# Side-chain replacements in a minibinder for the nitrate reductase delta subunit

The starting design was a helical minibinder of 69 residues, modelled against the nitrate reductase delta subunit from Pseudomonadota.

Target sequence: MKDSQQQQLYRCFSDLLDYPTQNLVEQTGTCVDLLKRDYPQAAEKMASFLKFAESTPLGRLEEIYTGTFDINPACHIFAGHLLFGESFKRGAFMARLEEEYQKQGFDAKKELADHIPVLFNFLCTLEPDDSLANDLISECLLPVFQKMNDNFEDNSSNPYVPVLRSALIVLQN

Starting binder: HEELRKLLEEVKEKLKKPSEEAVEELAEKFKKVVDDEGMVATVFSLIKKGYSPRDILHQILLQLRDILR

This is the structural model for those sequences.
């Protein structure tokens, strides 16, 4: 079964927003190529991240990831926490996600249900016009990426900002 | 608050290189200083179910930040 362009982009964002591996340069290059046709502004931003990844040793990439998404109080990788904080509402949201994952036979691979790379991988299992996919984007991922992007000033030098802005452009479509 | 802030900084340090050993150490410290039984139960449930060390440490960090807010 062929993945749609949208599903391929979601796979790329899952990879790029997860802890970096030796494959980061290849993954980013694939994402740039996929973006060029329909999202040329996002492709330009992602190309900035590609240049950064090409010139940066993996150990340093890991440090930057941790500082951006693990330690930063305003930018992290758990959508339910970004929406609701540590609260009963986050717990209820995660339980609903787990129910949907189970219905689809989707394996979160020992990550929390609201882990953003997990959410993108789950979107890959849904048809592009699926009502659940649309709801996850409009009610979860779009507001979350707006919040994360709002936490960075226009002149921020954080290398992941282009990735966050590219994802937001795609999600707004 | 002094004990909780100290633990928060330890969790941040261990997030730089997550390990099962770090999870075991910090979850026990978390249990000793945090009165909220639900928060503690959540952390230990994640450990029992075999969630990744990074996710568990990040969960502890998020809970500590919520308490200190």
């Amino acid at each position: 079964m062929k993945d749609s362009q949208q599903q391929q982009l979601y796979r790329c964002f899952s990879d790029l927003l997860d802890y970096p591996t030796q494959n980061l340069v290849e993954q980013t290059g694939t994402c740039v190529d996929l973006l060029k046709r329909d999202y040329p502004q996002a492709a330009e931003k992602m190309a900035s991240f590609l240049k950064f990844a090409e010139s940066t040793p993996l150990g340093r990439l890991e440090e930057i990831y941790t500082g951006t998404f693990d330690i930063n109080p305003a930018c992290h990788i758990f959508a339910g926490h970004l929406l609701f904080g540590e609260s009963f509402k986050r717990g209820a949201f995660m339980a609903r996600l787990e129910e949907e994952y189970q219905k689809q036979g989707f394996d979160a691979k020992k990550e929390l249900a609201d882990h953003i790379p997990v959410l993108f991988n789950f979107l890959c299992t849904l048809e592009p016009d699926d009502s659940l996919a649309n709801d996850l984007i409009s009610e979860c991922l779009l507001p979350v990426f707006q919040k994360m992007n709002d936490n960075f000033e226009d002149n921020s030098s954080n290398p992941y900002v282009p990735v966050l802005r590219s994802a937001l452009i795609v999600l707004q479509n | 608050h002094e004990e909780l802030r100290k633990l928060l900084e330890e969790v941040k340090e261990k997030l730089k290189k997550p390990s099962e050993e770090a999870v075991e150490e910090l979850a026990e410290k978390f249990k000793k200083v945090v009165d909220d039984e639900g928060m503690v139960a959540t952390v230990f449930s994640l450990i029992k179910k075999g969630y990744s060390p990074r996710d568990i440490l990040h969960q502890i960090l998020l809970q500590l930040r919520d308490i200190l807010r």

The binder presented mainly its fourth helix, which lay across target residues Asp70, His76, Phe78 and Glu86. The loop preceding that helix met the target's loop at Lys110 to Leu112, while the binder's first helix rested against target Asp70 and Ile71.

All structures and binding outcomes here are predictions, with no experimental measurements behind them. Each candidate was built from the baseline, the best design up to that point, and compared with it.

## 1. Arg54 to Leu

The Arg54 to Leu candidate had lower predicted affinity than the starting design. In the binder's fourth helix, Arg54 had formed a salt bridge with target Asp70 and leaned on target Tyr19. With leucine, the binder could not be placed reliably, plausibly because an uncharged side chain cannot pair with the aspartate.

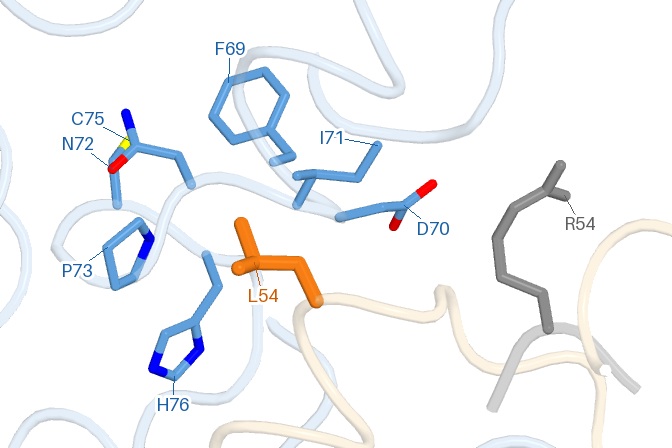
Arg54 to Leu is overlaid on the baseline pose, with the old side chain gray, the new one orange and target residues, including Asp70 and Ile71, blue. Only one of the repeated predictions is pictured each time, with dashes for its possible hydrogen bonds; the text follows the consensus of the predictions, so the two can differ.

## 2. Lys16 to Asn and Gly50 to Trp

Relative to the baseline, Lys16 to Asn with Gly50 to Trp was predicted to disfavor complex formation. Lys16, in the first helix, had only grazed target Thr66, as the loop residue Gly50 had grazed target Lys110. No dependable binding arrangement emerged. Tryptophan may have strained a loop suited to glycine, but either replacement could have been responsible.

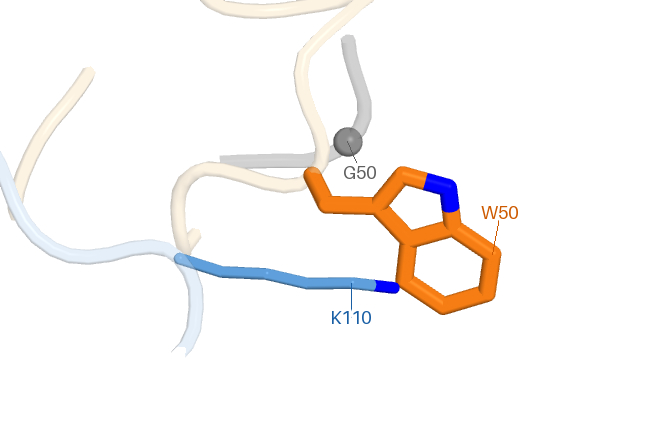
Gly50 to Trp is overlaid on the baseline pose beside target Lys110.

## 3. Arg65 to Lys

Incorporating Arg65 to Lys reduced the computed affinity. Near the end of the fourth helix, Arg65 had hydrogen bonded to the backbone of target Ile71 and rested on target Pro73. Lysine kept the positive charge, yet the binder's placement became uncertain, suggesting that arginine's reach or hydrogen-bonding geometry mattered more than its charge.

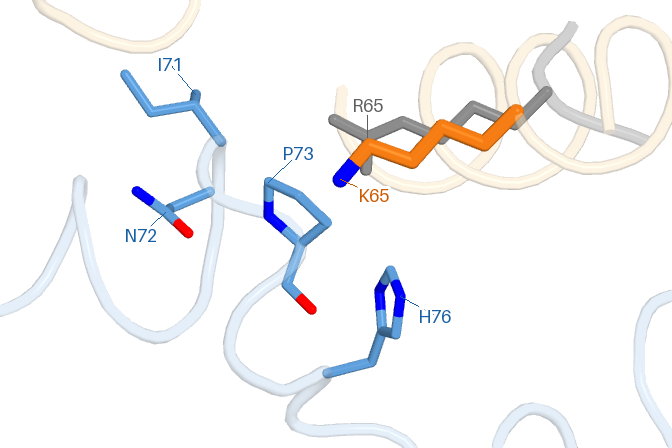
Arg65 to Lys is shown near target Ile71, Pro73 and His76.

## 4. Leu62 to Gln

Predicted affinity following Leu62 to Gln turned out lower. This fourth-helix leucine had sat against the rings of target His76 and His81. The candidate gave no convincing complex, perhaps because a polar amide is costlier to bury against those rings than a hydrocarbon side chain.

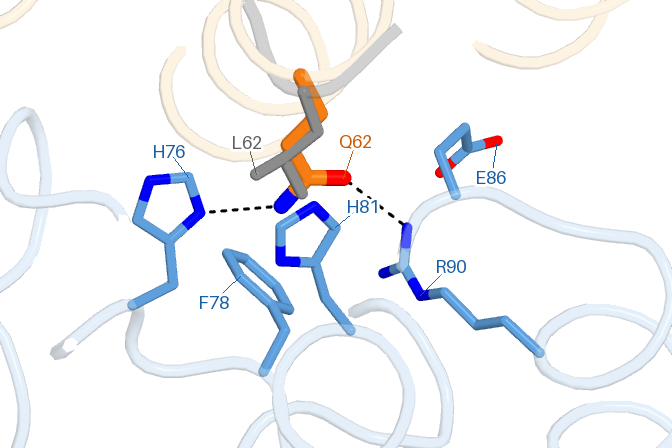
Leu62 to Gln appears among target His76, Phe78, His81 and Glu86.

## 5. Leu15 to Phe

The Leu15 to Phe candidate's modelled affinity fell below the baseline's. Leu15 had touched target Asp70 from the first helix, and its replacement left the binding position unresolved. A larger, rigid ring may have been difficult to fit there.

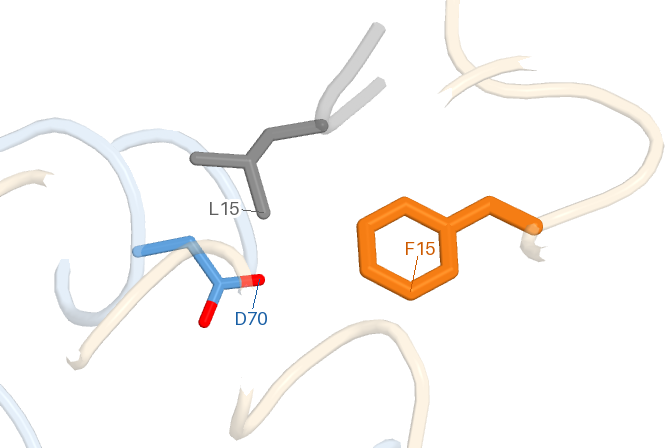
Leu15 to Phe is superimposed on the baseline pose next to target Asp70.

## 6. Gly50 to Ser

Compared with the baseline, Gly50 to Ser was expected to disfavor binding. Glycine's glancing contact with target Lys110 does not explain this, and the candidate had no trustworthy pose to inspect. Both candidates that replaced Gly50 fared worse, so the binder's loop may need glycine's backbone freedom.

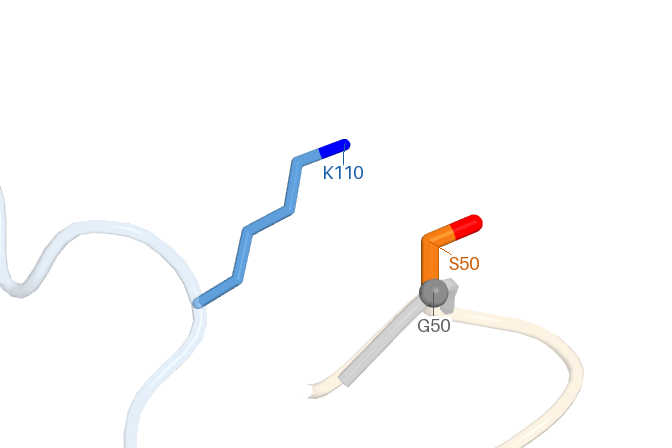
Gly50 to Ser is drawn beside target Lys110.

## 7. Asp55 to Thr

Introducing Asp55 to Thr greatly boosted predicted affinity. Early in the fourth helix, Asp55 had contacted target Phe78, Glu111 and Leu112 and hydrogen bonded to the Leu112 backbone, but its negative charge lay close to that of Glu111. Neutral threonine hydrogen bonded to Glu111 and stayed against Leu112, probably turning a repulsion into an attraction.

Elsewhere, binder Met39 reached target Glu86 and binder Leu62 reached target Phe78, while binder Ser52 lost its backbone hydrogen bond with target Lys110. This candidate became the baseline.

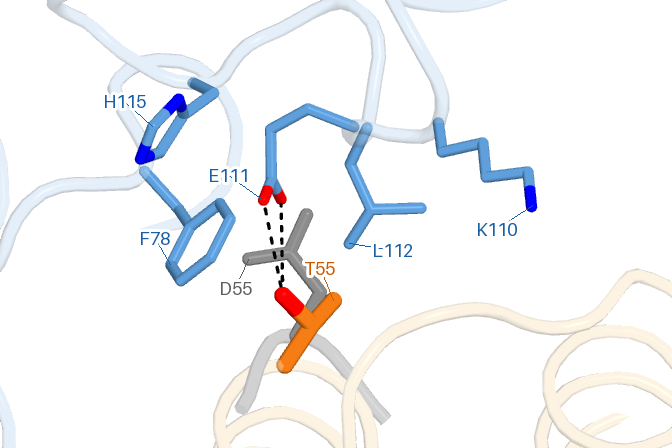
Asp55 to Thr is shown with target Phe78, Glu111 and Leu112.

## 8. Tyr51 to Lys

Computed affinity after Tyr51 to Lys came out lower. The loop tyrosine had lain along target Lys110, Glu111 and Leu112. Lysine hydrogen bonded to the target backbone at Lys109 and Glu111 but packed only against Lys110. Binder Ser52 regained its backbone bond, while binder Met39 and Leu62 lost their newly acquired contacts. The added hydrogen bonds apparently did not repay the lost packing, and the baseline kept tyrosine.

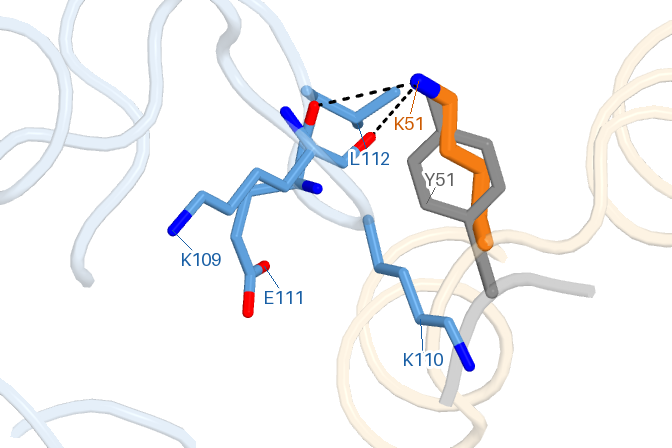
Tyr51 to Lys appears alongside target Lys109 to Leu112.

## 9. Arg54 to Ala and Asp66 to Glu

The candidate combining Arg54 to Ala and Asp66 to Glu had far lower predicted affinity than the baseline. Arg54 had paired with target Asp70. At the helix's other end, Asp66 had hydrogen bonded to target His81 and the backbone of target Glu86, close to that residue's negative charge. No reliable complex was obtained. Alanine cannot make the salt bridge, and a longer acid might have increased repulsion, but the effects could not be separated.

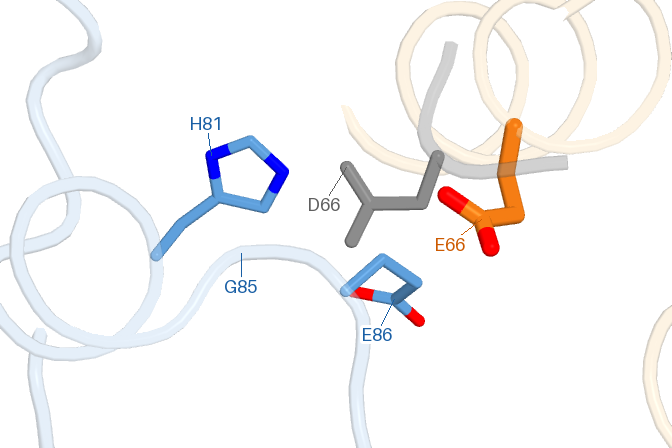
Asp66 to Glu is drawn near target His81, Gly85 and Glu86.

## 10. Arg65 to Glu

Relative to the baseline, Arg65 to Glu was predicted to favor complex formation strongly. Glutamate gave up arginine's bond to the target Ile71 backbone, stayed against target Pro73 and hydrogen bonded to target His76. Binder His58 also gained a bond to His76. Binder Leu62 now touched target Glu86, while binder Met39 and Gln63 lost their hold on it.

An acceptor for His76 seems to suit this position, a role that neither arginine nor lysine could fill. Glu65 joined Thr55 in the baseline.

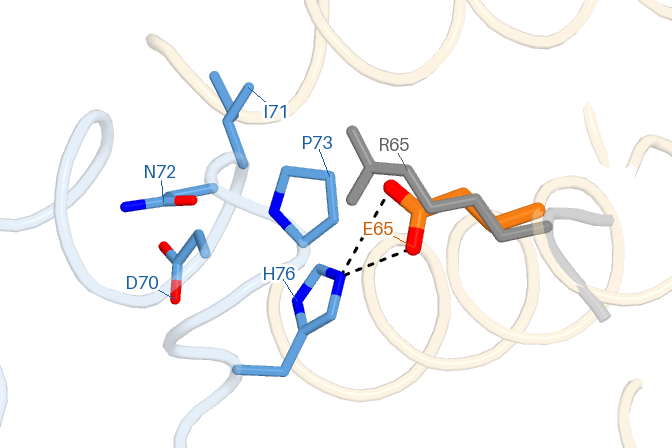
Arg65 to Glu is shown with target Ile71, Pro73 and His76.

## 11. His58 to Tyr and Asp66 to Asn

Incorporating His58 to Tyr and Asp66 to Asn sharply reduced modelled affinity. From the middle of the fourth helix, His58 had hydrogen bonded to target Asp70 and His76. Tyrosine kept the His76 bond but traded those with Asp70 for bonds to the target backbone at Phe69 and Ile77, and binder Leu62 lost contact with target Phe78. Asn66 lay against target Glu86 as aspartate had. The larger ring may have disturbed the fit, though neither replacement was tested alone.

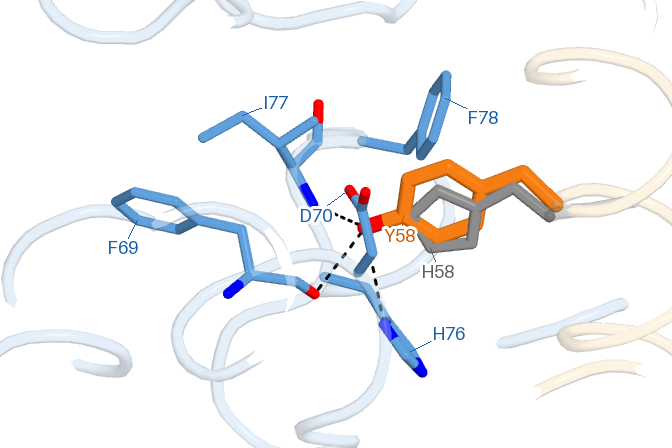
His58 to Tyr appears among target Phe69, Asp70, His76, Ile77 and Phe78.

## 12. Leu15 to Lys and Arg54 to Glu

Predicted affinity following Leu15 to Lys and Arg54 to Glu turned out much lower. In this baseline, Leu15 only brushed the target, whereas Arg54 formed salt bridges with target Asp18 and Asp70. The candidate could not be positioned with confidence. Those acids would probably repel glutamate, although Lys15 may also have contributed.

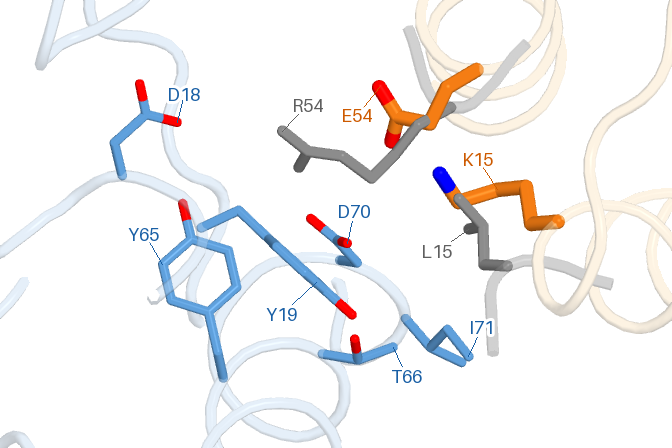
Arg54 to Glu and Leu15 to Lys are shown with target Asp18, Tyr19, Thr66 and Asp70.

## 13. Leu61 to Met

The Leu61 to Met candidate's computed affinity was far below the baseline's. Leucine had skimmed target Asp70, Ile71 and His76 from the fourth helix. Methionine pressed more closely on Asp70 and His76, and binder His58 lost its hydrogen bond to the Asp70 side chain. The extra packing may have displaced a more valuable polar interaction.

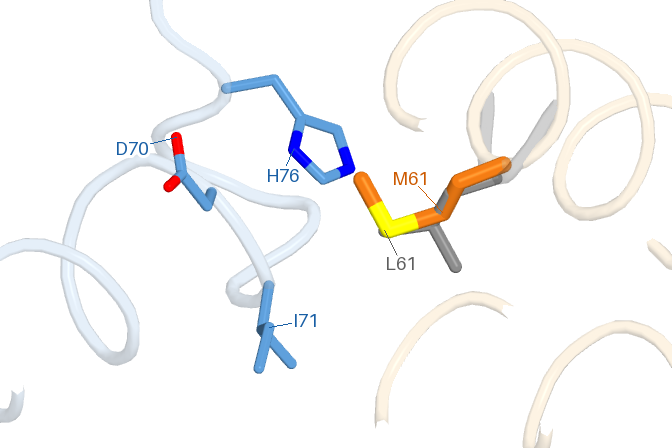
Leu61 to Met is drawn beside target Asp70, Ile71 and His76.

## 14. Tyr51 to Lys and Gln63 to Phe

Against the baseline, Tyr51 to Lys with Gln63 to Phe was predicted to favor complex formation. Lys51 again exchanged some packing for hydrogen bonds to the target backbone at Lys109 and Glu111. In the fourth helix, Phe63 settled against target Glu86, which glutamine had scarcely reached in this baseline. Binder Ser52 gained a backbone bond with target Lys110 as binder Lys49 lost one.

Lys51 alone had fared worse earlier, so Phe63 or the intervening Glu65 may have changed the balance, but no candidate isolated the cause. Both replacements were carried forward.

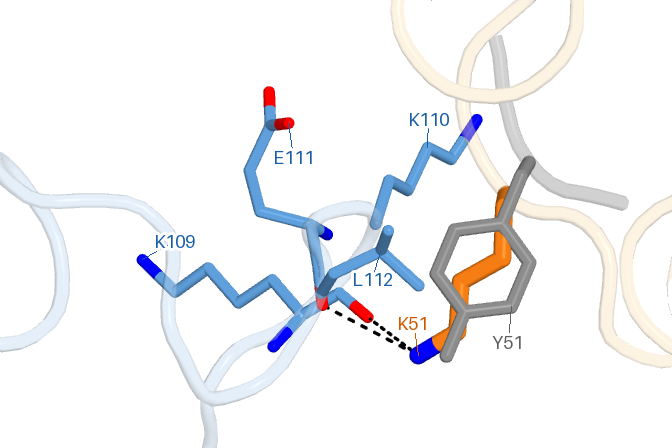
Tyr51 to Lys is shown along target Lys109, Lys110, Glu111 and Leu112.

## 15. Leu46 to Gly and Arg54 to Met

Introducing Leu46 to Gly and Arg54 to Met greatly reduced expected affinity. Leu46, in the third helix, had rested on target Leu112, while Arg54 had engaged target Tyr19 and Asp70. The candidate found no well-defined binding position. Glycine removes packing and can destabilize a helix, and methionine offers length without charge, so both may have hurt.

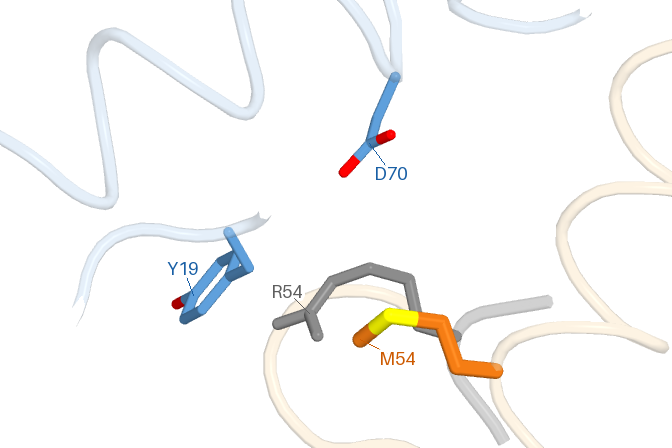
Arg54 to Met appears next to target Tyr19 and Asp70.

## What the target wants from a binder

Candidate 14 was the best overall, with far better predicted binding than the start. It carried Tyr51 to Lys, Asp55 to Thr, Gln63 to Phe and Arg65 to Glu, and its interface was modelled with confidence.

Final binder: HEELRKLLEEVKEKLKKPSEEAVEELAEKFKKVVDDEGMVATVFSLIKKGKSPRTILHQILLFLEDILR

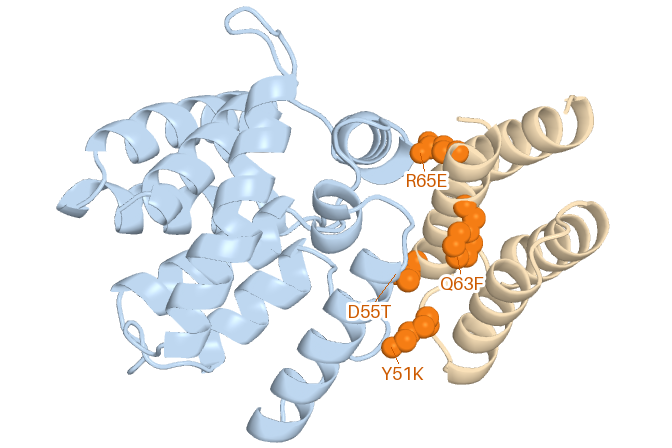
The final complex shows the target in pale blue and the binder in pale orange, with side chains that differ from the start as orange spheres.

The predictions favor an interface carried by the binder's fourth helix, with side chains matched to their immediate neighbors. They prefer a positive Arg54 beside target Asp70, a neutral, hydrogen-bonding Thr55 beside target Glu111, and an acceptor, Glu65, beside target His76. Between these, binder His58 links target Asp70 and His76, while nonpolar Leu62 covers target His76, Phe78 and His81. Binder Gln59, never varied, bonds to target Glu86 and Arg90. Binder Leu46 and the loop that follows it hold the target's loop from Lys109 to Leu112, though Lys51 was favored only in a design that also had Phe63 and Glu65.

The predictions argue against an acid at binder position 55, lysine at 65, glutamine at 62, phenylalanine at 15, methionine at 61, and any of the tested replacements of Arg54 or Gly50. They favor preserving the polar interactions around target Asp70 over simply adding contacts.